# Shaping a nanobody against a HicB-like antitoxin

Our target is a bacterial protein containing a HicB-like antitoxin domain.

Target sequence: MNEPHYHINLFWSGEDQCWIADVPDLKPCSAHGDTRSEAIANINDAIQGWLETASERGMPIPEPRYRPAIYA

Starting nanobody, numbered sequentially along the chain: EVQLVESGGGVVQPGGSLRLSCAASGFTFRLYGMYWYRQAAGIERELIASIGLLGDTFYVDSVKGRFTISRDNSENTMYLQMNSLRAEDTGLYYCASAKNSYAFMPPDEFDYWGQGTLVTVSS

Every structure here, and every gain, loss or lack of change, is computed rather than measured.

## CDR2 and the target's strands

We begin with L53→F in the nanobody's CDR2, where the leucine rests against target S30. The mutation is predicted to be neutral, so we keep the starting design. The ring also reaches target I20 and A31, but covering more of these strands apparently brings no net benefit.

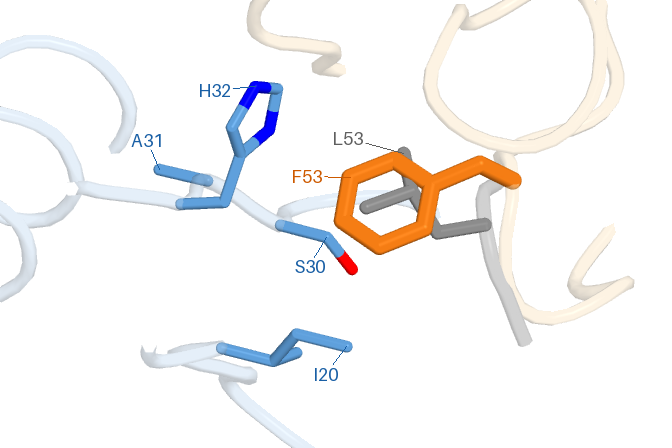
L53→F, with the old side chain gray, the new one orange, and target I20, S30, A31 and H32 blue. Only one of the repeated predictions is pictured each time, with dashes for its possible hydrogen bonds; the discussion ignores those that don't recur across predictions.

Next we pair L54→F with S101→G. L54 lies against target D22, while S101, in CDR3, hydrogen-bonds to target S30 through both backbone and side chain. Predicted binding is essentially unchanged, and neither mutation is kept. F54 adds target F11 and I20, and G101 retains only the backbone bond. A gain and a loss could be cancelling, though this step cannot tell us.

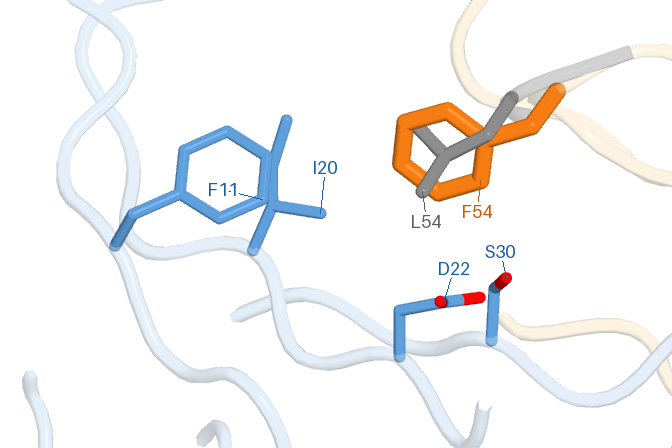
L54→F beside target F11, I20, D22 and S30.

## CDR1 and CDR3

Now take L31→E with P106→M. In CDR1, L31 nestles among target D16, C18, I20 and H32, and its backbone hydrogen-bonds to that histidine. P106 just grazes target T53. The result is a large predicted loss, and we discard the pair. The variant cannot be placed reliably on the target. Glutamate plausibly suits a partly nonpolar site beside an aspartate poorly, but we cannot separate the mutations.

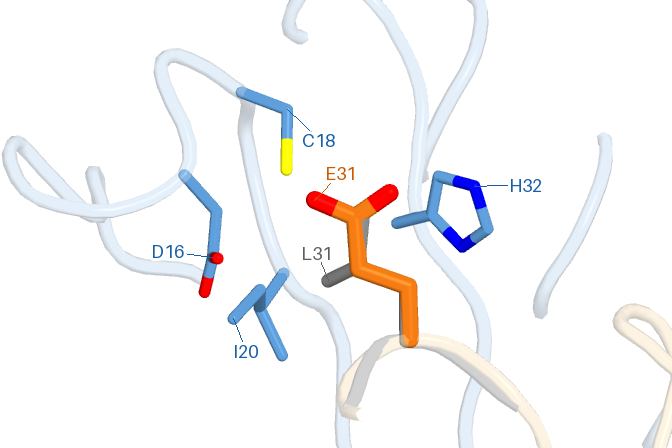
L31→E laid onto the earlier design's pose, with target D16, C18, I20 and H32.

What about P106→L alone, at that glancing contact with target T53? It is predicted to be neutral, and proline stays. Leucine only brushes the same threonine, so a larger nonpolar side chain seems to find little to hold here.

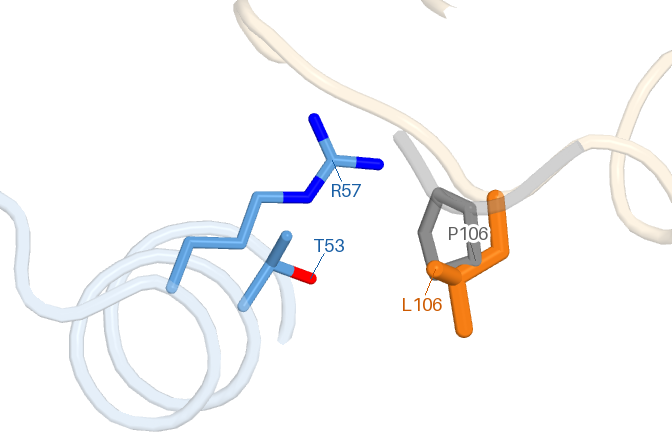
P106→L near target T53 and R57.

Y102→F removes the hydroxyl from a CDR3 ring that sits against target C29 and the helical residues A46, G49 and W50. Predicted binding holds about level, and we retain tyrosine. Phenylalanine meets the same residues, suggesting that in the starting design the ring does most of the work.

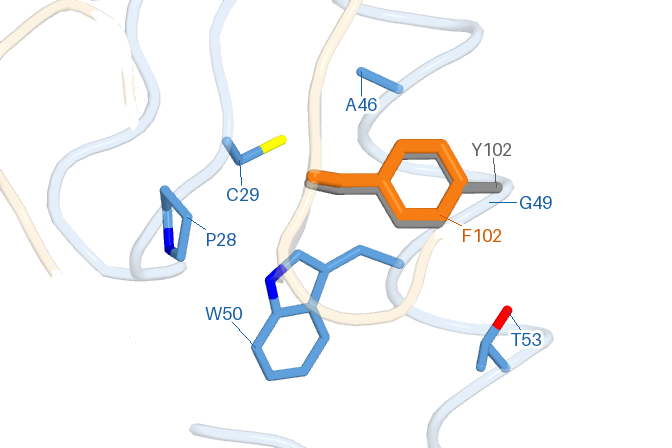
Y102→F among target P28, C29, A46, G49, W50 and T53.

## The CDR2 backbone and the base of CDR3

We turn to G52→V with L53→P. The glycine skims target P28, and the leucine contacts target S30. Together the mutations are predicted to diminish binding, and we drop them. No dependable binding arrangement emerges. Replacing flexible glycine and adding rigid proline next door may distort the loop, though either could be responsible.

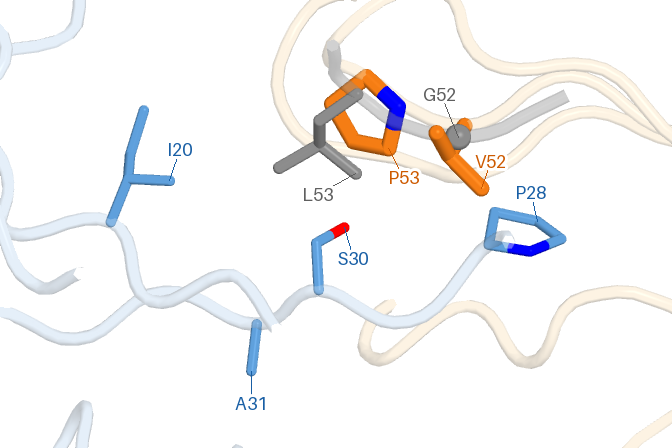
G52→V and L53→P with target I20, P28, S30 and A31.

F110→V changes a residue near the end of CDR3 that makes no lasting contact with the target. It is predicted to boost binding, and this becomes the best design so far. Valine also stays off the target. Elsewhere, binder P106 settles against target T53, while binder Y102 and F104 lose target C29 and W50, respectively. These contacts do not explain the gain; an indirect effect on loop shape is one possibility.

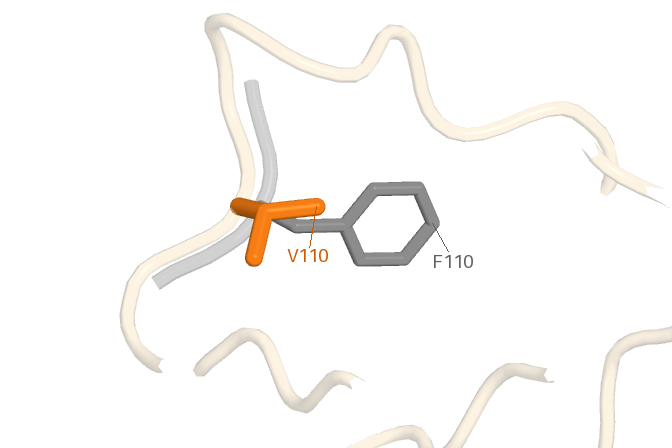
F110→V, with no target residue near enough to be drawn.

## Along the target's helix and the P28 loop

Carrying V110 forward, we try M105→P with P106→K. M105 has no stable target partner, and P106 now rests on target T53. The pair is predicted to be deleterious and is set aside. K106 does form a salt bridge with target E56, while P105 makes no steady contact. Nearby, binder F104 trades target R57 for W50 and A54. Moving the proline may reshape the loop at a cost the bridge cannot repay.

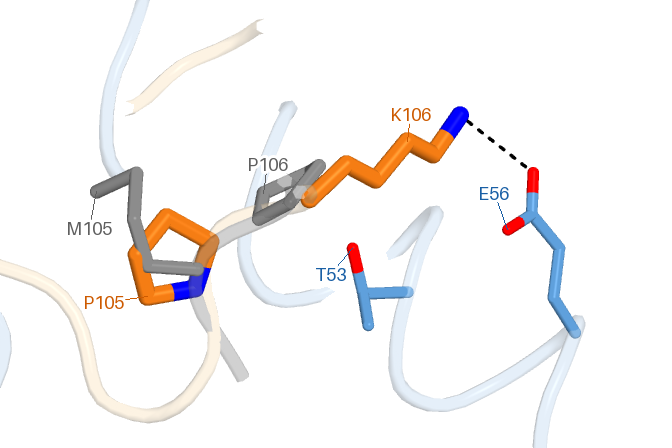
M105→P and P106→K beside target T53 and E56.

The next step combines L54→M, at target D22, with Y102→D, whose old ring covers target A46, G49 and W50. We get a predicted loss, so neither goes forward. M54 adds target F11, but D102 holds on to target W50 alone. The likelier culprit is the short, charged aspartate, a poor substitute for a flat ring on a nonpolar helix face.

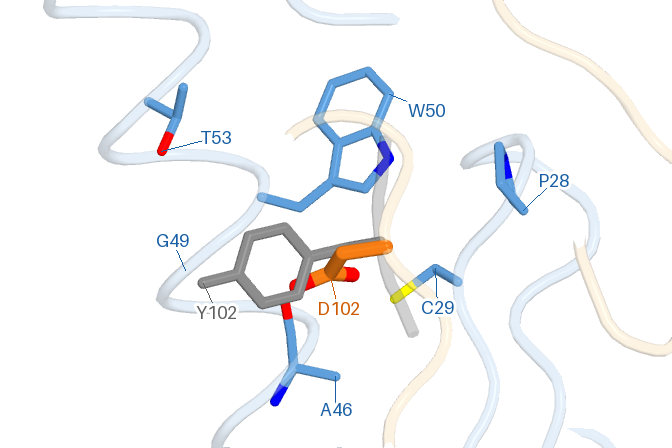
Y102→D with target P28, C29, A46, G49, W50 and T53.

Consider D56→E with Y102→G. D56, in CDR2, leans on target P28, and Y102 lies on that same helix face. This is predicted to diminish binding sharply, and the best design so far stands. E56 gains a salt bridge with target K27 but also approaches the like charge of target D22. G102 leaves the helix and scarcely reaches target P28 and C29. Losing the ring probably matters, although it is again not isolated.

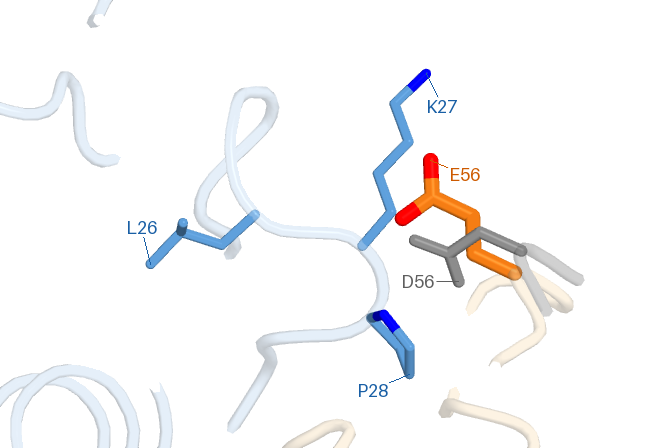
D56→E next to target L26, K27 and P28.

A103→V enlarges a residue that touches target W50 and shares a backbone hydrogen bond with target P28. The predicted loss is large, so alanine stays. Valine preserves both interactions and adds packing against target P28, while binder P106 loses target T53. The contacts hardly account for so big an effect; perhaps the branched side chain crowds a tight space.

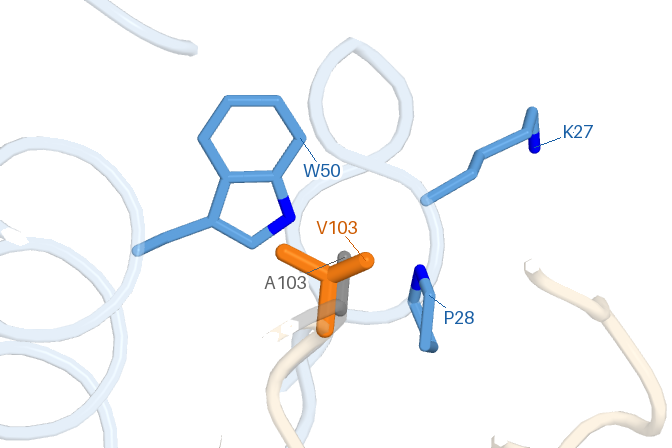
A103→V with target K27, P28 and W50.

Now S101→G comes by itself, at the backbone hydrogen bond to target S30. It is predicted to be deleterious, and we keep serine. Glycine bonds to the backbones of target C29 and S30, yet binder F104 loses target R57 and binder P106 loses target T53. Extra flexibility may let the loop settle less favorably. In the earlier neutral pairing, F54 or the original F110 may have masked that cost.

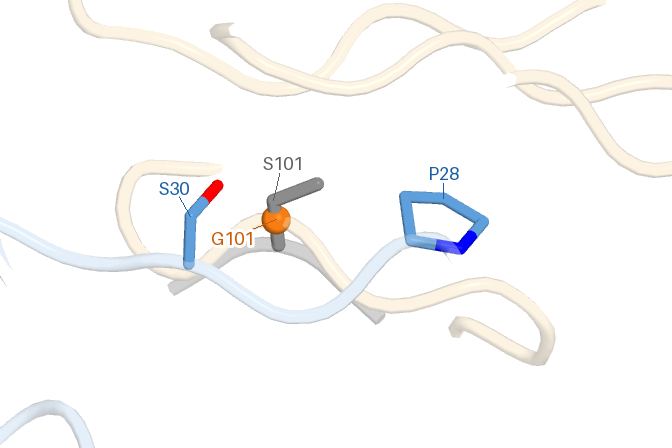
S101→G beside target P28 and S30.

At the start of CDR2, S50→Y replaces a serine that only just reaches target P28. We see a steep predicted loss and leave it behind. With no reliable placement of the variant, we have no new contacts to read. A bulky ring may simply not fit here.

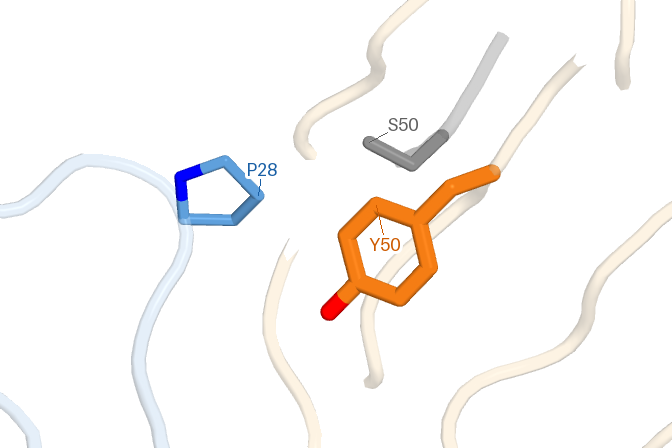
S50→Y near target P28.

Then comes P106→R, at the proline resting on target T53. This is predicted to be beneficial, and R106 joins V110 in the best design so far. Arginine keeps the threonine contact and forms salt bridges with target E52 and E56. Elsewhere, binder Y32 meets target H32, and binder K99 pairs with target E38. Arginine's broad, positive tip seems well suited to glutamates a helical turn apart, where the earlier lysine reached only E56.

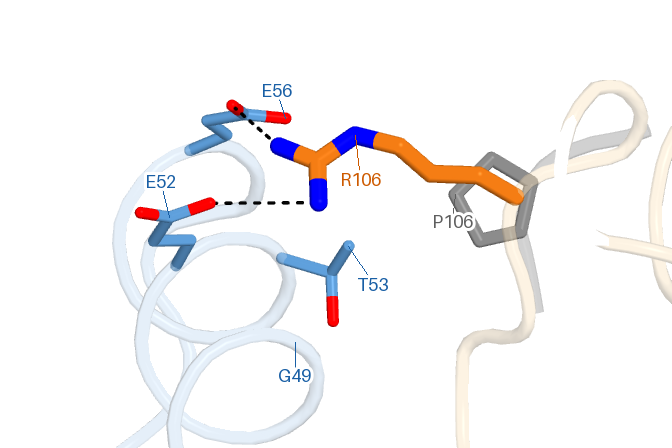
P106→R with target G49, E52, T53 and E56.

On this background we revisit Y102→F, with the tyrosine lying against target A46, G49 and W50. Here it is predicted to be strongly deleterious, and tyrosine remains. Phenylalanine touches the same residues, so the contacts offer no explanation. Notice that this very mutation was neutral in the starting design: what a position tolerates can apparently change as its surroundings do.

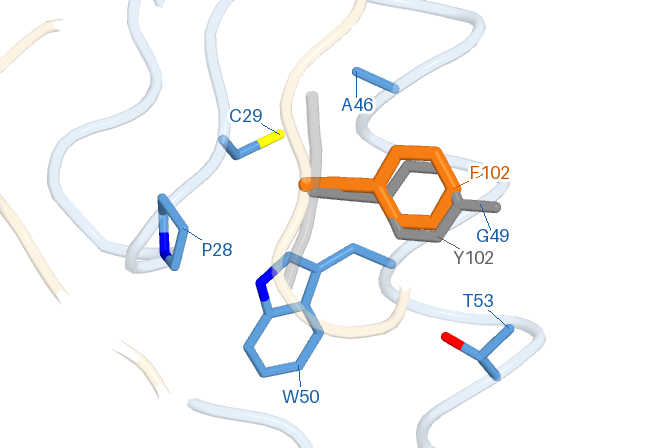
Y102→F shown with target P28, C29, A46, G49, W50 and T53.

## Around target S30, N42 and D22

Take S101→K together with R106→K. S101 bonds to the backbone of target S30, and R106 engages target E52, T53 and E56. The pair is predicted to diminish binding greatly and is not kept. The nanobody shifts on the target. K101 touches target N42 but lacks the backbone bond, and K106 merely brushes target T53, with no salt bridges. Both anchors are lost, and either mutation may contribute.

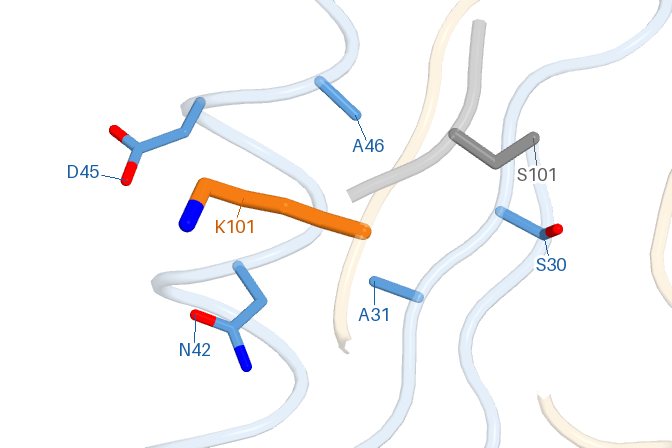
S101→K, with the old binder laid onto the new pose, beside target S30, A31, N42, D45 and A46.

We next combine L54→R, where leucine meets target D22, with N100→L, where asparagine meets target N42. The outcome is a predicted gain, and both enter the best design so far. R54 forms a salt bridge with target D22 and hydrogen-bonds to the backbone of target L26. L100 lies along target N42 and D45, though the recently gained contacts of binder Y32 and K99 disappear. Charge pairing and broader packing could each help; we cannot divide the credit.

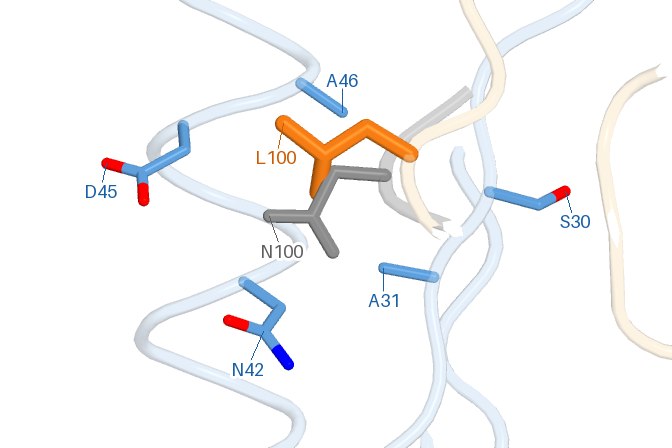
N100→L among target S30, A31, N42, D45 and A46.

Now pair T28→I with S101→K. T28, in CDR1, lightly touches target D16, while S101 both packs against target S30 and bonds to its backbone. A large predicted loss follows, and we adopt neither. I28 has no steady partner. K101 keeps the serine's contacts and adds hydrogen bonds to target C29 and H32, while binder L53 loses target S30. The contacts leave the loss largely unexplained, though confining a long, charged side chain may be costly.

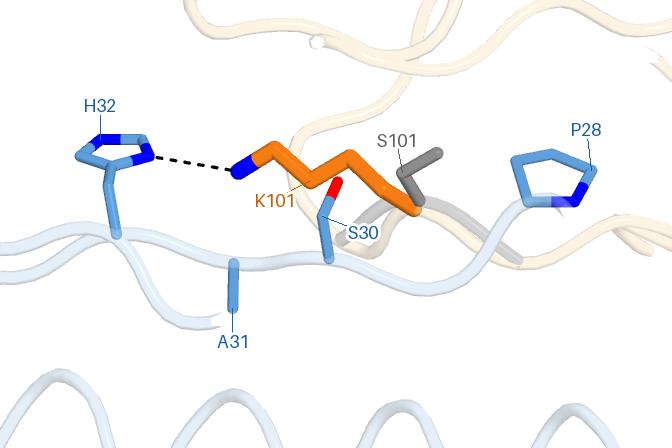
S101→K beside target P28, S30, A31 and H32.

## The whole interface

The best design overall carries L54→R, N100→L, P106→R and F110→V, for a large predicted gain in binding over the start.

Final sequence: EVQLVESGGGVVQPGGSLRLSCAASGFTFRLYGMYWYRQAAGIERELIASIGLRGDTFYVDSVKGRFTISRDNSENTMYLQMNSLRAEDTGLYYCASAKLSYAFMRPDEVDYWGQGTLVTVSS

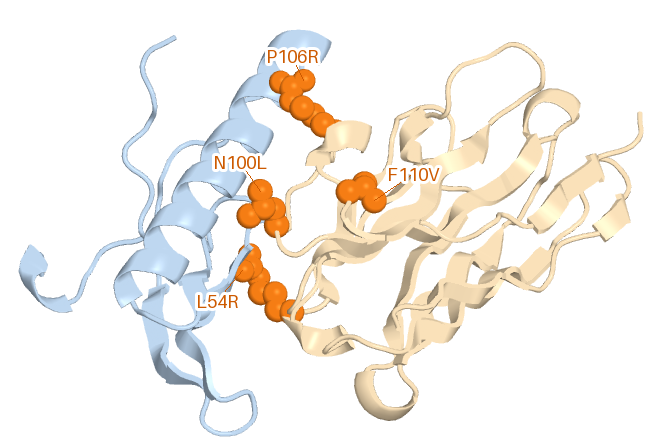
The final complex, with the target pale blue, the binder pale orange and side chains that differ from the start as orange spheres.

So what does this target want? The predictions favor positive side chains facing its acidic patches: binder R30 at target E15 and D16, binder R54 at target D22, and binder R106 at target E52 and E56. They also favor designs with leucine at binder position 31, against the target's strands, and at 100, along its helix. Of these choices, only R106 is supported by a single mutation.

In the nanobody's CDR3, they favor serine at 101, pairing with the backbone of target S30, tyrosine at 102 on the nonpolar helix face, and a small alanine at 103 beside target W50. Away from the contact surface, valine is preferred to phenylalanine at 110.

They argue against added bulk at binder positions 50 and 103, glycine at 101, and replacing Y102. With less certainty, because the mutations came in pairs, they also disfavor glutamate at 31, lysine at 101, valine at 52, and proline at 53 or 105. Extra contacts alone often bring no predicted gain here. The favored binder matches the target's charges while preserving the close fit of CDR3.